# Mutating a minibinder against a DUF6985 protein

The target is a DUF6985 domain-containing protein from Corynebacterium.

Target sequence: MAEHIPGVGALTLDDYGEQITPKLSVPLLGKDVSFIVFDYDERHNDKIATCINNFRALPTDALNAATDAAFAYYRDFYAAVEDDEYTMEWMPKIAEPAQVWSHIQLGDDPMVEPGYDEDSPWHLILECECDWEEEHGLSIVFRNGAEITKVGPSDGLLEWGEGDRDASGDGLFRVPDYS

Starting binder: DFPRRFRRFRRRQWRIFVRELRALERAGDLDAARELYEEYREFFERLRALFRFILRRLRRRRRRRR

Computed backbone of the complex, before any changes:
């Protein structure tokens, strides 16, 4: 049965089994895209629609706020792998923060997902490719589709500081804070 | 395009795992949470190996064409 979100449209399944919206205009991306809705529940229609439509309302220069964090991610990764000859064959040379964007390919399939608590905000995740890290790429996460709360590898984190949690061996989420 | 689709699949699996893990932690069943983590660690290591294998093949094809 097709699900419907007022202010967004009907959800359908893509070729990979994900629930997606109709193509909607996104000025920040310069094109119309479908949004992937993870863990859809009609009780959250208002939160989902707000998250999507906030993102659609972002100004075209909204990613400027992520520039320093993206460059810091590049620099930290470069330092971590500079002794690995195989990786360094493909490593771009990025001298200044503003140049980072010529090494990033924005995604066209943003995902929205709930937090882990009932009252937690939904987040929009923009998965990008970057020239320096093919395994994890670059994830830019927007709380409520508006505020950038994480810029770094695609590792499942939604907010700065989540990776600092000591989960008694959970260290999988310990990533640098690139804010 | 294939690397991004693989990462999306991996992210979905990871999110399912984290949700299940946090549900066990909220229930106070920390032994079950540790067991789940170890089970999923092996699963994700296998996914990582497959992903790296595919990436290396894609890189070799680009070098040959260039």
């Amino acid at each position: 049965m097709a699900e419907h979100i007022p202010g967004v449209g009907a959800l359908t399944l893509d070729d990979y089994g994900e629930q997606i919206t109709p193509k909607l205009s996104v000025p920040l991306l310069g094109k119309d895209v479908s949004f992937i809705v993870f863990d859809y529940d009609e009780r959250h229609n208002d939160k989902i629609a707000t998250c999507i439509n906030n993102f659609r309302a972002l100004p075209t220069d909204a990613l400027n706020a992520a520039t320093d964090a993206a460059f810091a991610y590049y620099r930290d990764f470069y330092a971590a792998v500079e002794d690995d000859e195989y990786t360094m064959e493909w490593m771009p040379k990025i001298a200044e923060p503003a140049q980072v964007w010529s090494h990033i390919q924005l995604g066209d399939d943003p995902m929205v997902e709930p937090g882990y608590d009932e009252d937690s905000p939904w987040h929009l995740i923009l998965e990008c490719e970057c020239d320096w890290e093919e395994e994890h790429g670059l994830s830019i996460v927007f709380r409520n589709g508006a505020e950038i709360t994480k810029v770094g590898p695609s590792d499942g984190l939604l907010e700065w500081g989540e990776g600092d949690r000591d989960a008694s061996g959970d260290g999988l989420f310990r990533v640098p804070d690139y804010s | 395009d294939f690397p991004r689709r693989f990462r999306r699949f991996r992210r979905r699996q990871w999110r399912i795992f984290v949700r299940e893990l946090r549900a066990l932690e909220r229930a106070g069943d920390l032994d079950a949470a540790r067991e789940l983590y170890e089970e999923y660690r092996e699963f994700f290591e296998r996914l990582r190996a497959l992903f790296r294998f595919i990436l290396r093949r894609l890189r070799r094809r680009r070098r040959r064409r260039r």

All structures and outcomes here are computed, with each effect drawn from comparing predicted interfaces rather than from measurement.

## Trial 1

What does tyrosine in place of Pro3 do in the binder's first helix?

Predicted affinity is essentially unchanged, so the starting binder remains the working design. Proline only grazes the target's Glu129 and tyrosine its Glu134, suggesting a peripheral position.

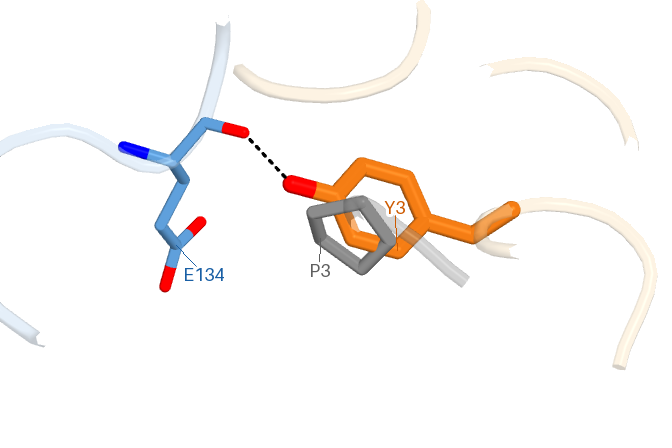
Tyrosine in place of Pro3 near Glu134, with the old side chain gray, the new orange and target residues blue. The close-ups each come from a single predicted structure, whose polar contacts are dashed; the text goes by what most predictions agree on, which may be fewer bonds.

## Trial 2

How does the binder fare with aspartate in place of Arg11, asparagine in place of Arg15 and alanine in place of Val18 in helix 1, plus methionine in place of Arg62 in helix 2?

Predicted affinity decreases, and the mutations are dropped. The variant cannot be placed reliably. Previously, the arginines formed salt bridges with the target's Glu113, Glu127 and Glu134, and valine touched its Tyr116 and Phe173. Losing positive charge against these acids is a plausible cause.

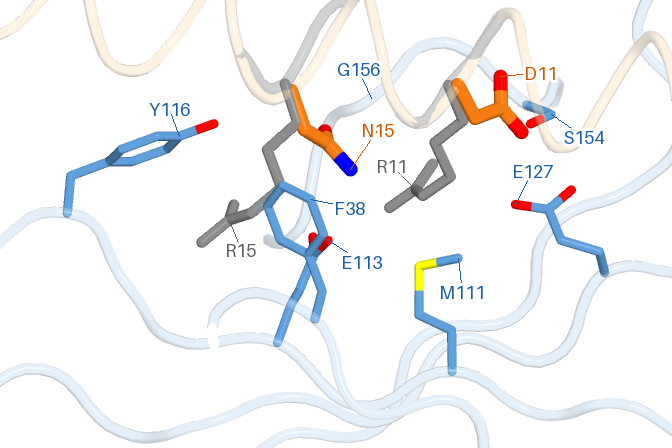
Aspartate 11 and asparagine 15 overlaid on the earlier pose, near target Glu113 and Glu127.

## Trial 3

What about isoleucine in place of Val18 alone?

It is predicted to stabilize the complex and enters the working design. Local contacts do not explain why: valine rests against the target's Tyr116 and Phe173, while isoleucine holds no consistent contact here. Elsewhere, binder Arg4 gains a salt bridge to target Asp109, and binder Trp14 a hydrogen bond to the target's Gly156 backbone.

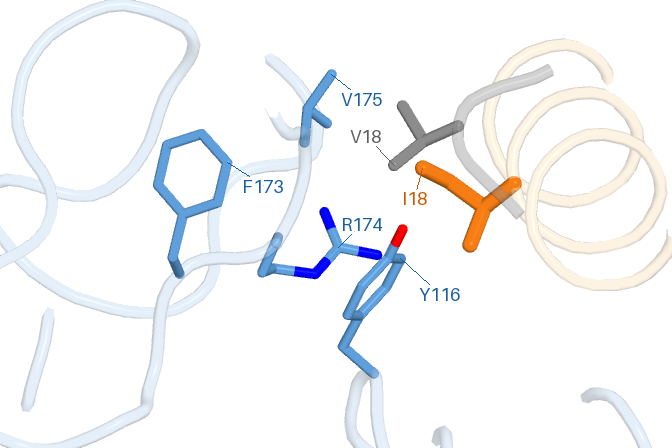
Isoleucine in place of Val18, with target Tyr116 and Phe173.

## Trial 4

What follows from phenylalanine in place of Ile18 and, in helix 2, methionine in place of Arg48?

The pair is expected to reduce affinity and is discarded. Phenylalanine reaches the target's Tyr116, but methionine cannot keep arginine's salt bridge to target Glu135, and binder Trp14 loses its hydrogen bond. These losses may outweigh the aromatic contact.

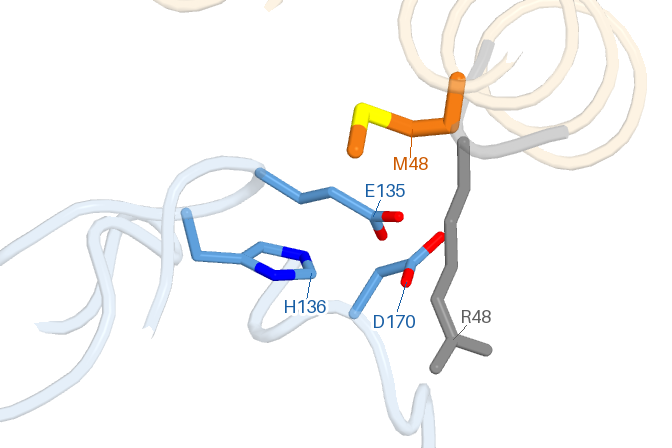
Methionine in place of Arg48, near target Glu135 and His136.

## Trial 5

How do aspartate in place of Arg11, phenylalanine in place of Ile16, arginine in place of Glu25 and phenylalanine in place of Arg52 affect the binder?

They are predicted to destabilize the complex and are not kept. The binder shifts, and Asp11 hydrogen-bonds to the target's Ser154 but sits near Glu127, probably turning attraction into repulsion. Position 52 loses its salt bridge to target Glu135, and position 25 its hydrogen bond to target Tyr178. Neither residue at 16 holds a contact.

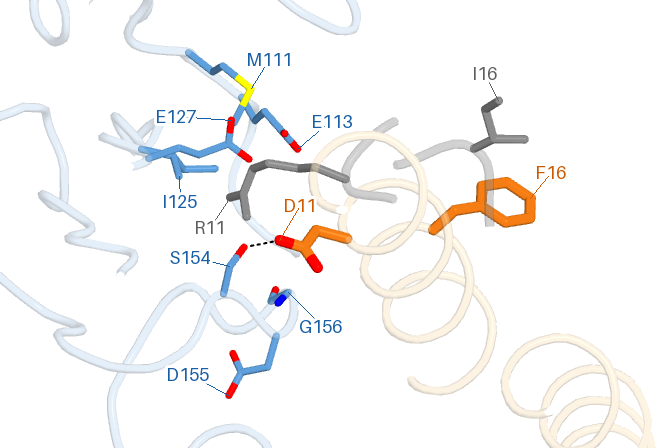
Aspartate 11 and phenylalanine 16, with target Glu113, Glu127 and Ser154.

## Trial 6

What happens with glutamine in place of Trp14 in helix 1, and methionine in place of Phe51 and glutamate in place of Arg61 in helix 2?

Predicted affinity increases, and all three join the working design. The smaller, polar glutamine lies against the target's Asp155 instead of Gly156. Methionine keeps contact with target Glu135 but not Glu134, and position 61 remains unengaged. Binder Arg12 switches from target Glu18 to Asp39, while binder Arg15 pairs with target Glu113. Better-placed arginines may help, though no single mutation can be credited.

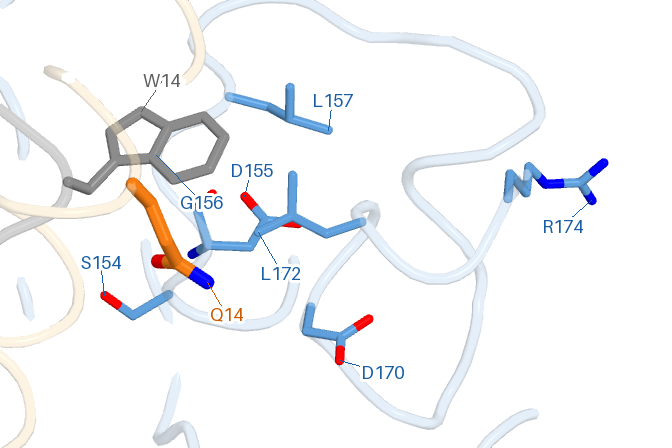
Glutamine in place of Trp14, beside target Asp155 and Gly156.

## Trial 7

What results from tryptophan in place of Arg12, together with helix 2 mutations to methionine in place of Arg34, isoleucine in place of Phe44 and tyrosine in place of Arg63?

The combination is predicted to be severely damaging and is rejected. No dependable pose emerges. Arg12 had paired with the target's Asp39 and leaned on Phe38, and Arg63 had touched its Trp90. Positions 34 and 44 had no lasting contacts, making the lost Arg12 charge a reasonable suspect.

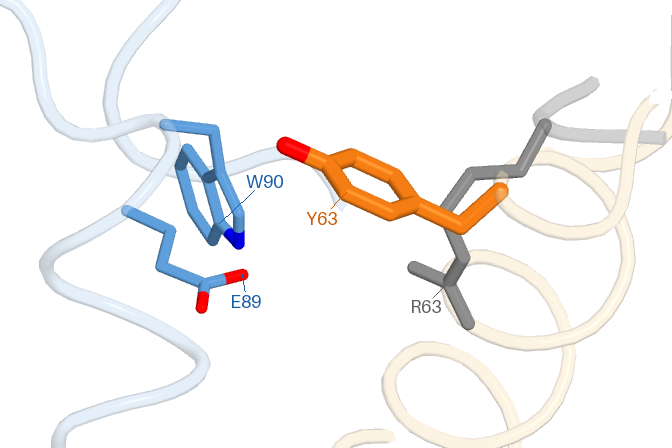
Tyrosine in place of Arg63, with target Glu89 and Trp90.

## Trial 8

How does helix 1 respond to threonine in place of Arg8 and lysine in place of Glu25?

Predicted affinity decreases sharply, so the working design stands. The variant's position is uncertain. Glu25 had no persistent partner, whereas Arg8 formed a salt bridge with the target's Asp109. Short, neutral threonine cannot reproduce that, which may explain the drop.

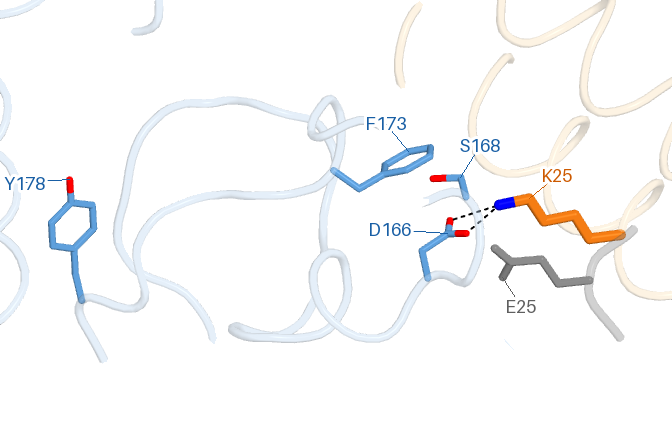
Lysine in place of Glu25, with target Asp166, Ser168 and Tyr178.

## Trial 9

What is the effect of phenylalanine in place of Arg4, aspartate in place of Glu25 and lysine in place of Arg34?

This variant is far inferior by the score and is set aside. Phenylalanine lies against the target's Glu129, giving up arginine's salt bridge to Asp109. The binder moves, and its Arg12 loses target Asp39. The other two mutations conserve charge and make no regular contacts, so position 4 is the likeliest cause.

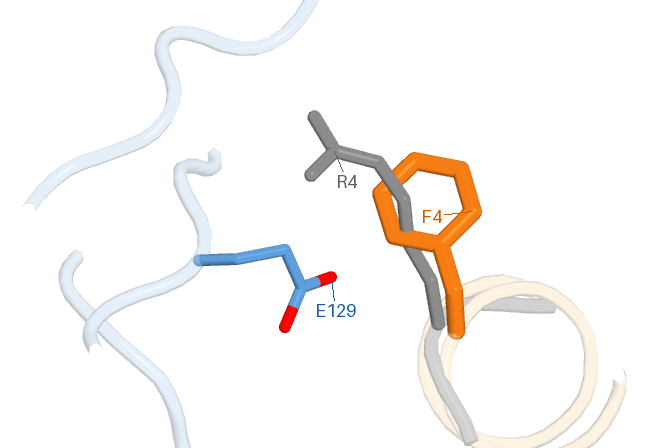
Phenylalanine in place of Arg4 near target Glu129, with the old binder overlaid on the new pose.

## Trial 10

What comes of tyrosine in place of Arg15 in helix 1 and arginine in place of Leu58 in helix 2?

The pair is expected to enhance affinity and is carried forward. Tyrosine gives up the salt bridge to the target's Glu113 but still touches it and Leu158, keeps a hydrogen bond to the Pro114 backbone, and adds contact with Tyr116. Binder Arg12 takes over the salt bridge, perhaps letting the ring add packing at little cost. Arg58 just reaches target Glu134, where leucine had no partner.

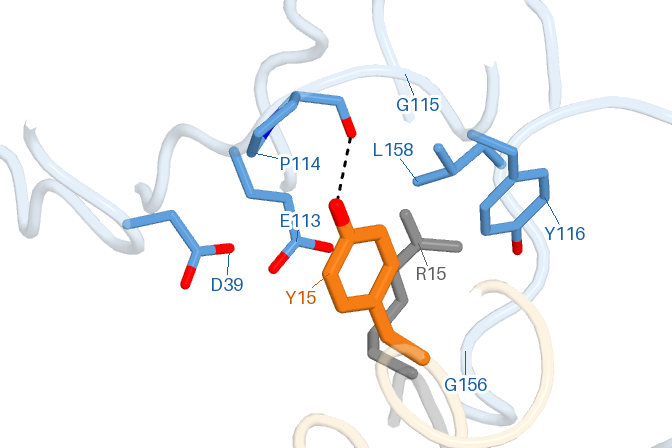
Tyrosine in place of Arg15, among target Glu113, Pro114, Tyr116 and Leu158.

## Trial 11

Does isoleucine in place of Leu55 matter in helix 2?

It is predicted to be tolerated, with no clear gain, and is not adopted. Both isomers nestle against the target's Glu134 and Glu135, so branching seems unimportant here.

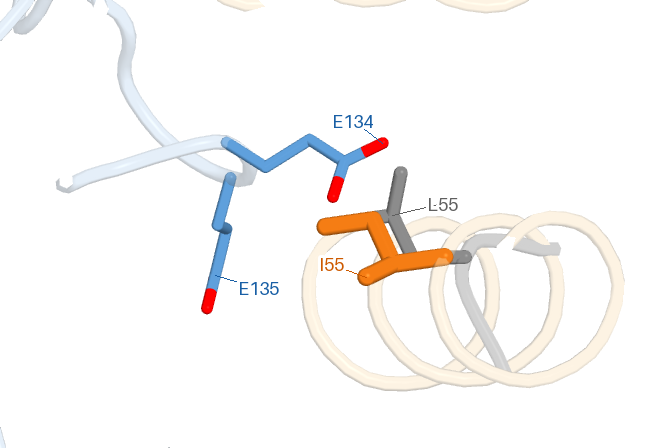
Isoleucine in place of Leu55, against target Glu134 and Glu135.

## Trial 12

What does valine in place of Arg19 do in helix 1?

It is predicted to destabilize the complex greatly, so arginine stays. Arginine forms a salt bridge with the target's Asp39 and lies along Tyr116; valine does neither. Binder Tyr15 and Phe17 also lose contacts. This single mutation suggests that position 19 needs reach, positive charge or both.

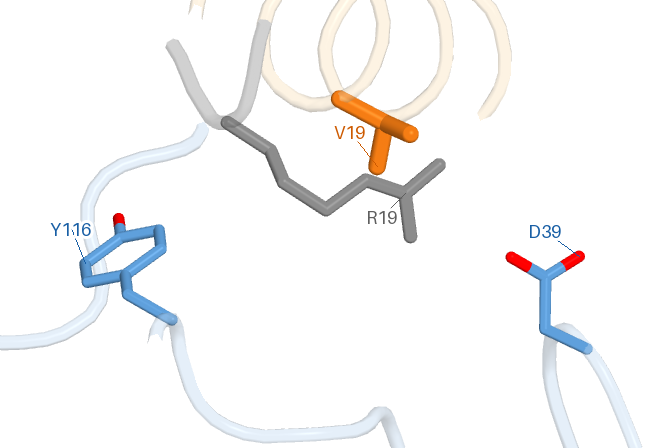
Valine in place of Arg19, with target Asp39 and Tyr116.

## Trial 13

How does the binder fare with leucine in place of both Tyr15 and Phe17?

Predicted affinity decreases, and both rings are retained. The pose changes: Leu15 meets the target's Met111 and Glu127 instead of tyrosine's partners, Leu17 loses phenylalanine's contact with target Val175, and binder Arg12 loses its salt bridges. The aromatic side chains may help seat helix 1.

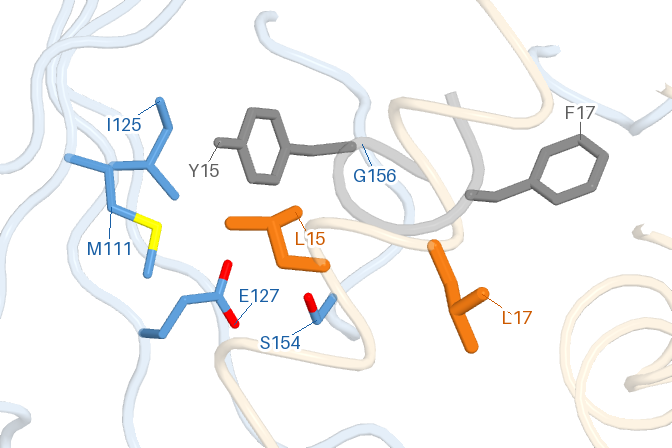
Leucines 15 and 17 with target Met111 and Glu127, the old binder overlaid on the new pose.

## Trial 14

What happens with valine in place of Pro3, arginine in place of Leu21, isoleucine in place of Leu55 and glutamine in place of Arg65?

Together they are predicted to be advantageous and become the working design. Contacts offer little explanation. Val3 brushes the target's Glu134, position 21 exchanges packing against target Pro176 and Tyr178 for a glancing contact with Ser168, and position 65 stays free. Ile55 keeps leucine's partners and made no difference alone, so the gain probably involves the others.

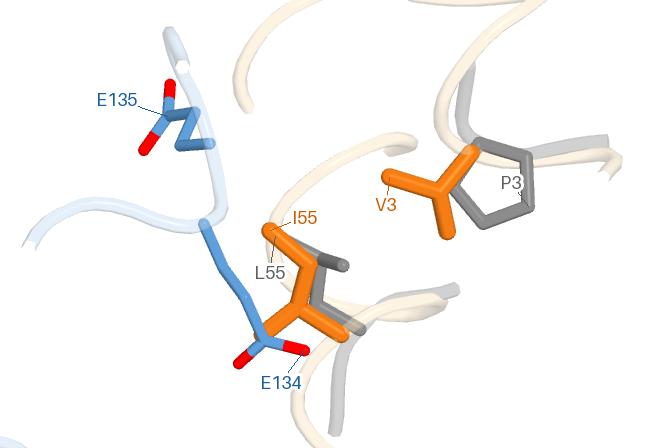
Isoleucine 55 and valine 3, near target Glu134 and Glu135.

## Trial 15

How does helix 2 take isoleucine in place of Leu36, alanine in place of Arg56 and glutamine in place of Arg57?

The variant is about equal by the score, leaving the working design unchanged. Positions 36 and 57 engage nothing before or after. Alanine loses most of Arg56's contact with the target's Tyr86, but binder Arg59 gains a hydrogen bond to that residue's backbone, possibly compensating.

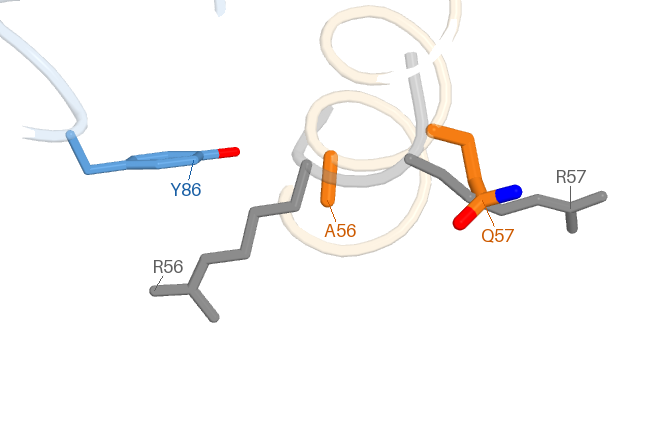
Alanine 56 and glutamine 57, with target Tyr86.

## Trial 16

What follows in helix 1 from isoleucine in place of Arg4, asparagine in place of Arg7, lysine in place of Arg12 and alanine in place of Ile18?

The set is expected to reduce affinity steeply and is discarded. No trustworthy pose is found. The arginines had formed salt bridges with the target's Asp39, Asp109, Glu113 and Glu129, and Arg7 had hydrogen-bonded to its Glu134 and Glu135 backbone. Ile18 had by now settled against target Tyr116, Gly156 and Leu157. Disturbing so many contacts probably unseats the helix.

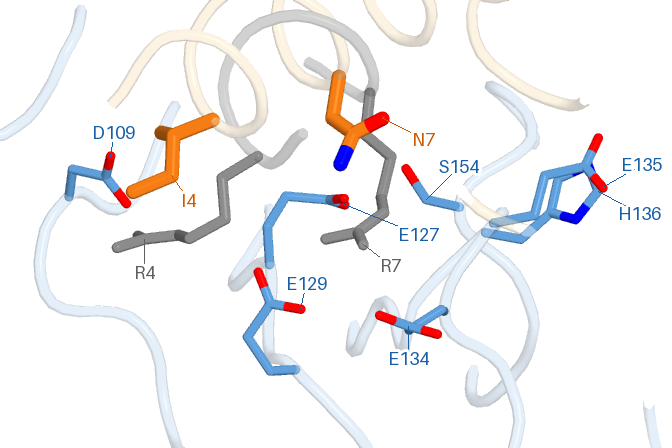
Asparagine 7 and isoleucine 4 overlaid on the earlier pose, near target Asp109, Glu129 and Glu135.

## What the target wants

The best design, from trial 14, combines the mutations of trials 3, 6, 10 and 14 and is far superior to the start by the score.

Final binder: DFVRRFRRFRRRQQYIFIRERRALERAGDLDAARELYEEYREFFERLRALMRFIIRRRRRERRRQR

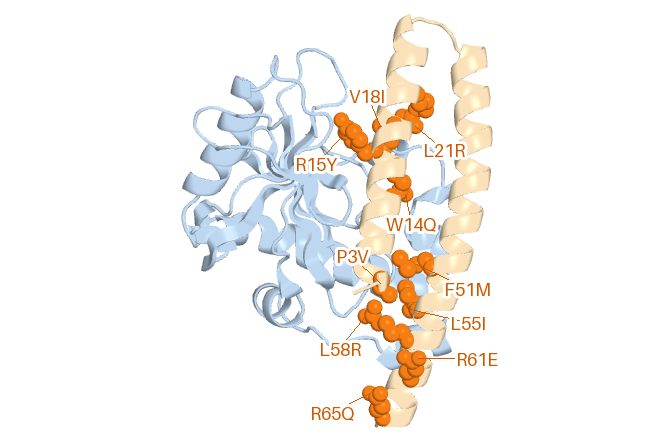
The final complex, with the target pale blue, the binder pale orange and mutated side chains as orange spheres.

The predictions favor long, positive side chains facing this acidic surface. In helix 1, arginines 4, 7, 8, 11, 12 and 19 pair with the target's Asp39, Asp109, Glu113 and Glu129, although only Arg19 was tested alone. They also favor tyrosine at binder position 15 and isoleucine at 18, both beside target Tyr116, with polar glutamine at 14 near target Asp155.

In the modelled helix 2, Met51 and Ile55 provide hydrophobic packing against the target's Glu135, with leucine serving equally at 55. Binder arginines 58, 59, 62, 63 and 66 meet target Glu134 or Glu89, while positions 36, 56 and 57 appear permissive.

The predictions argue against an acid at binder position 11, against removing both rings at 15 and 17, and against replacing salt-bridging arginines in helix 1 with neutral residues unless a neighbor takes over the pairing.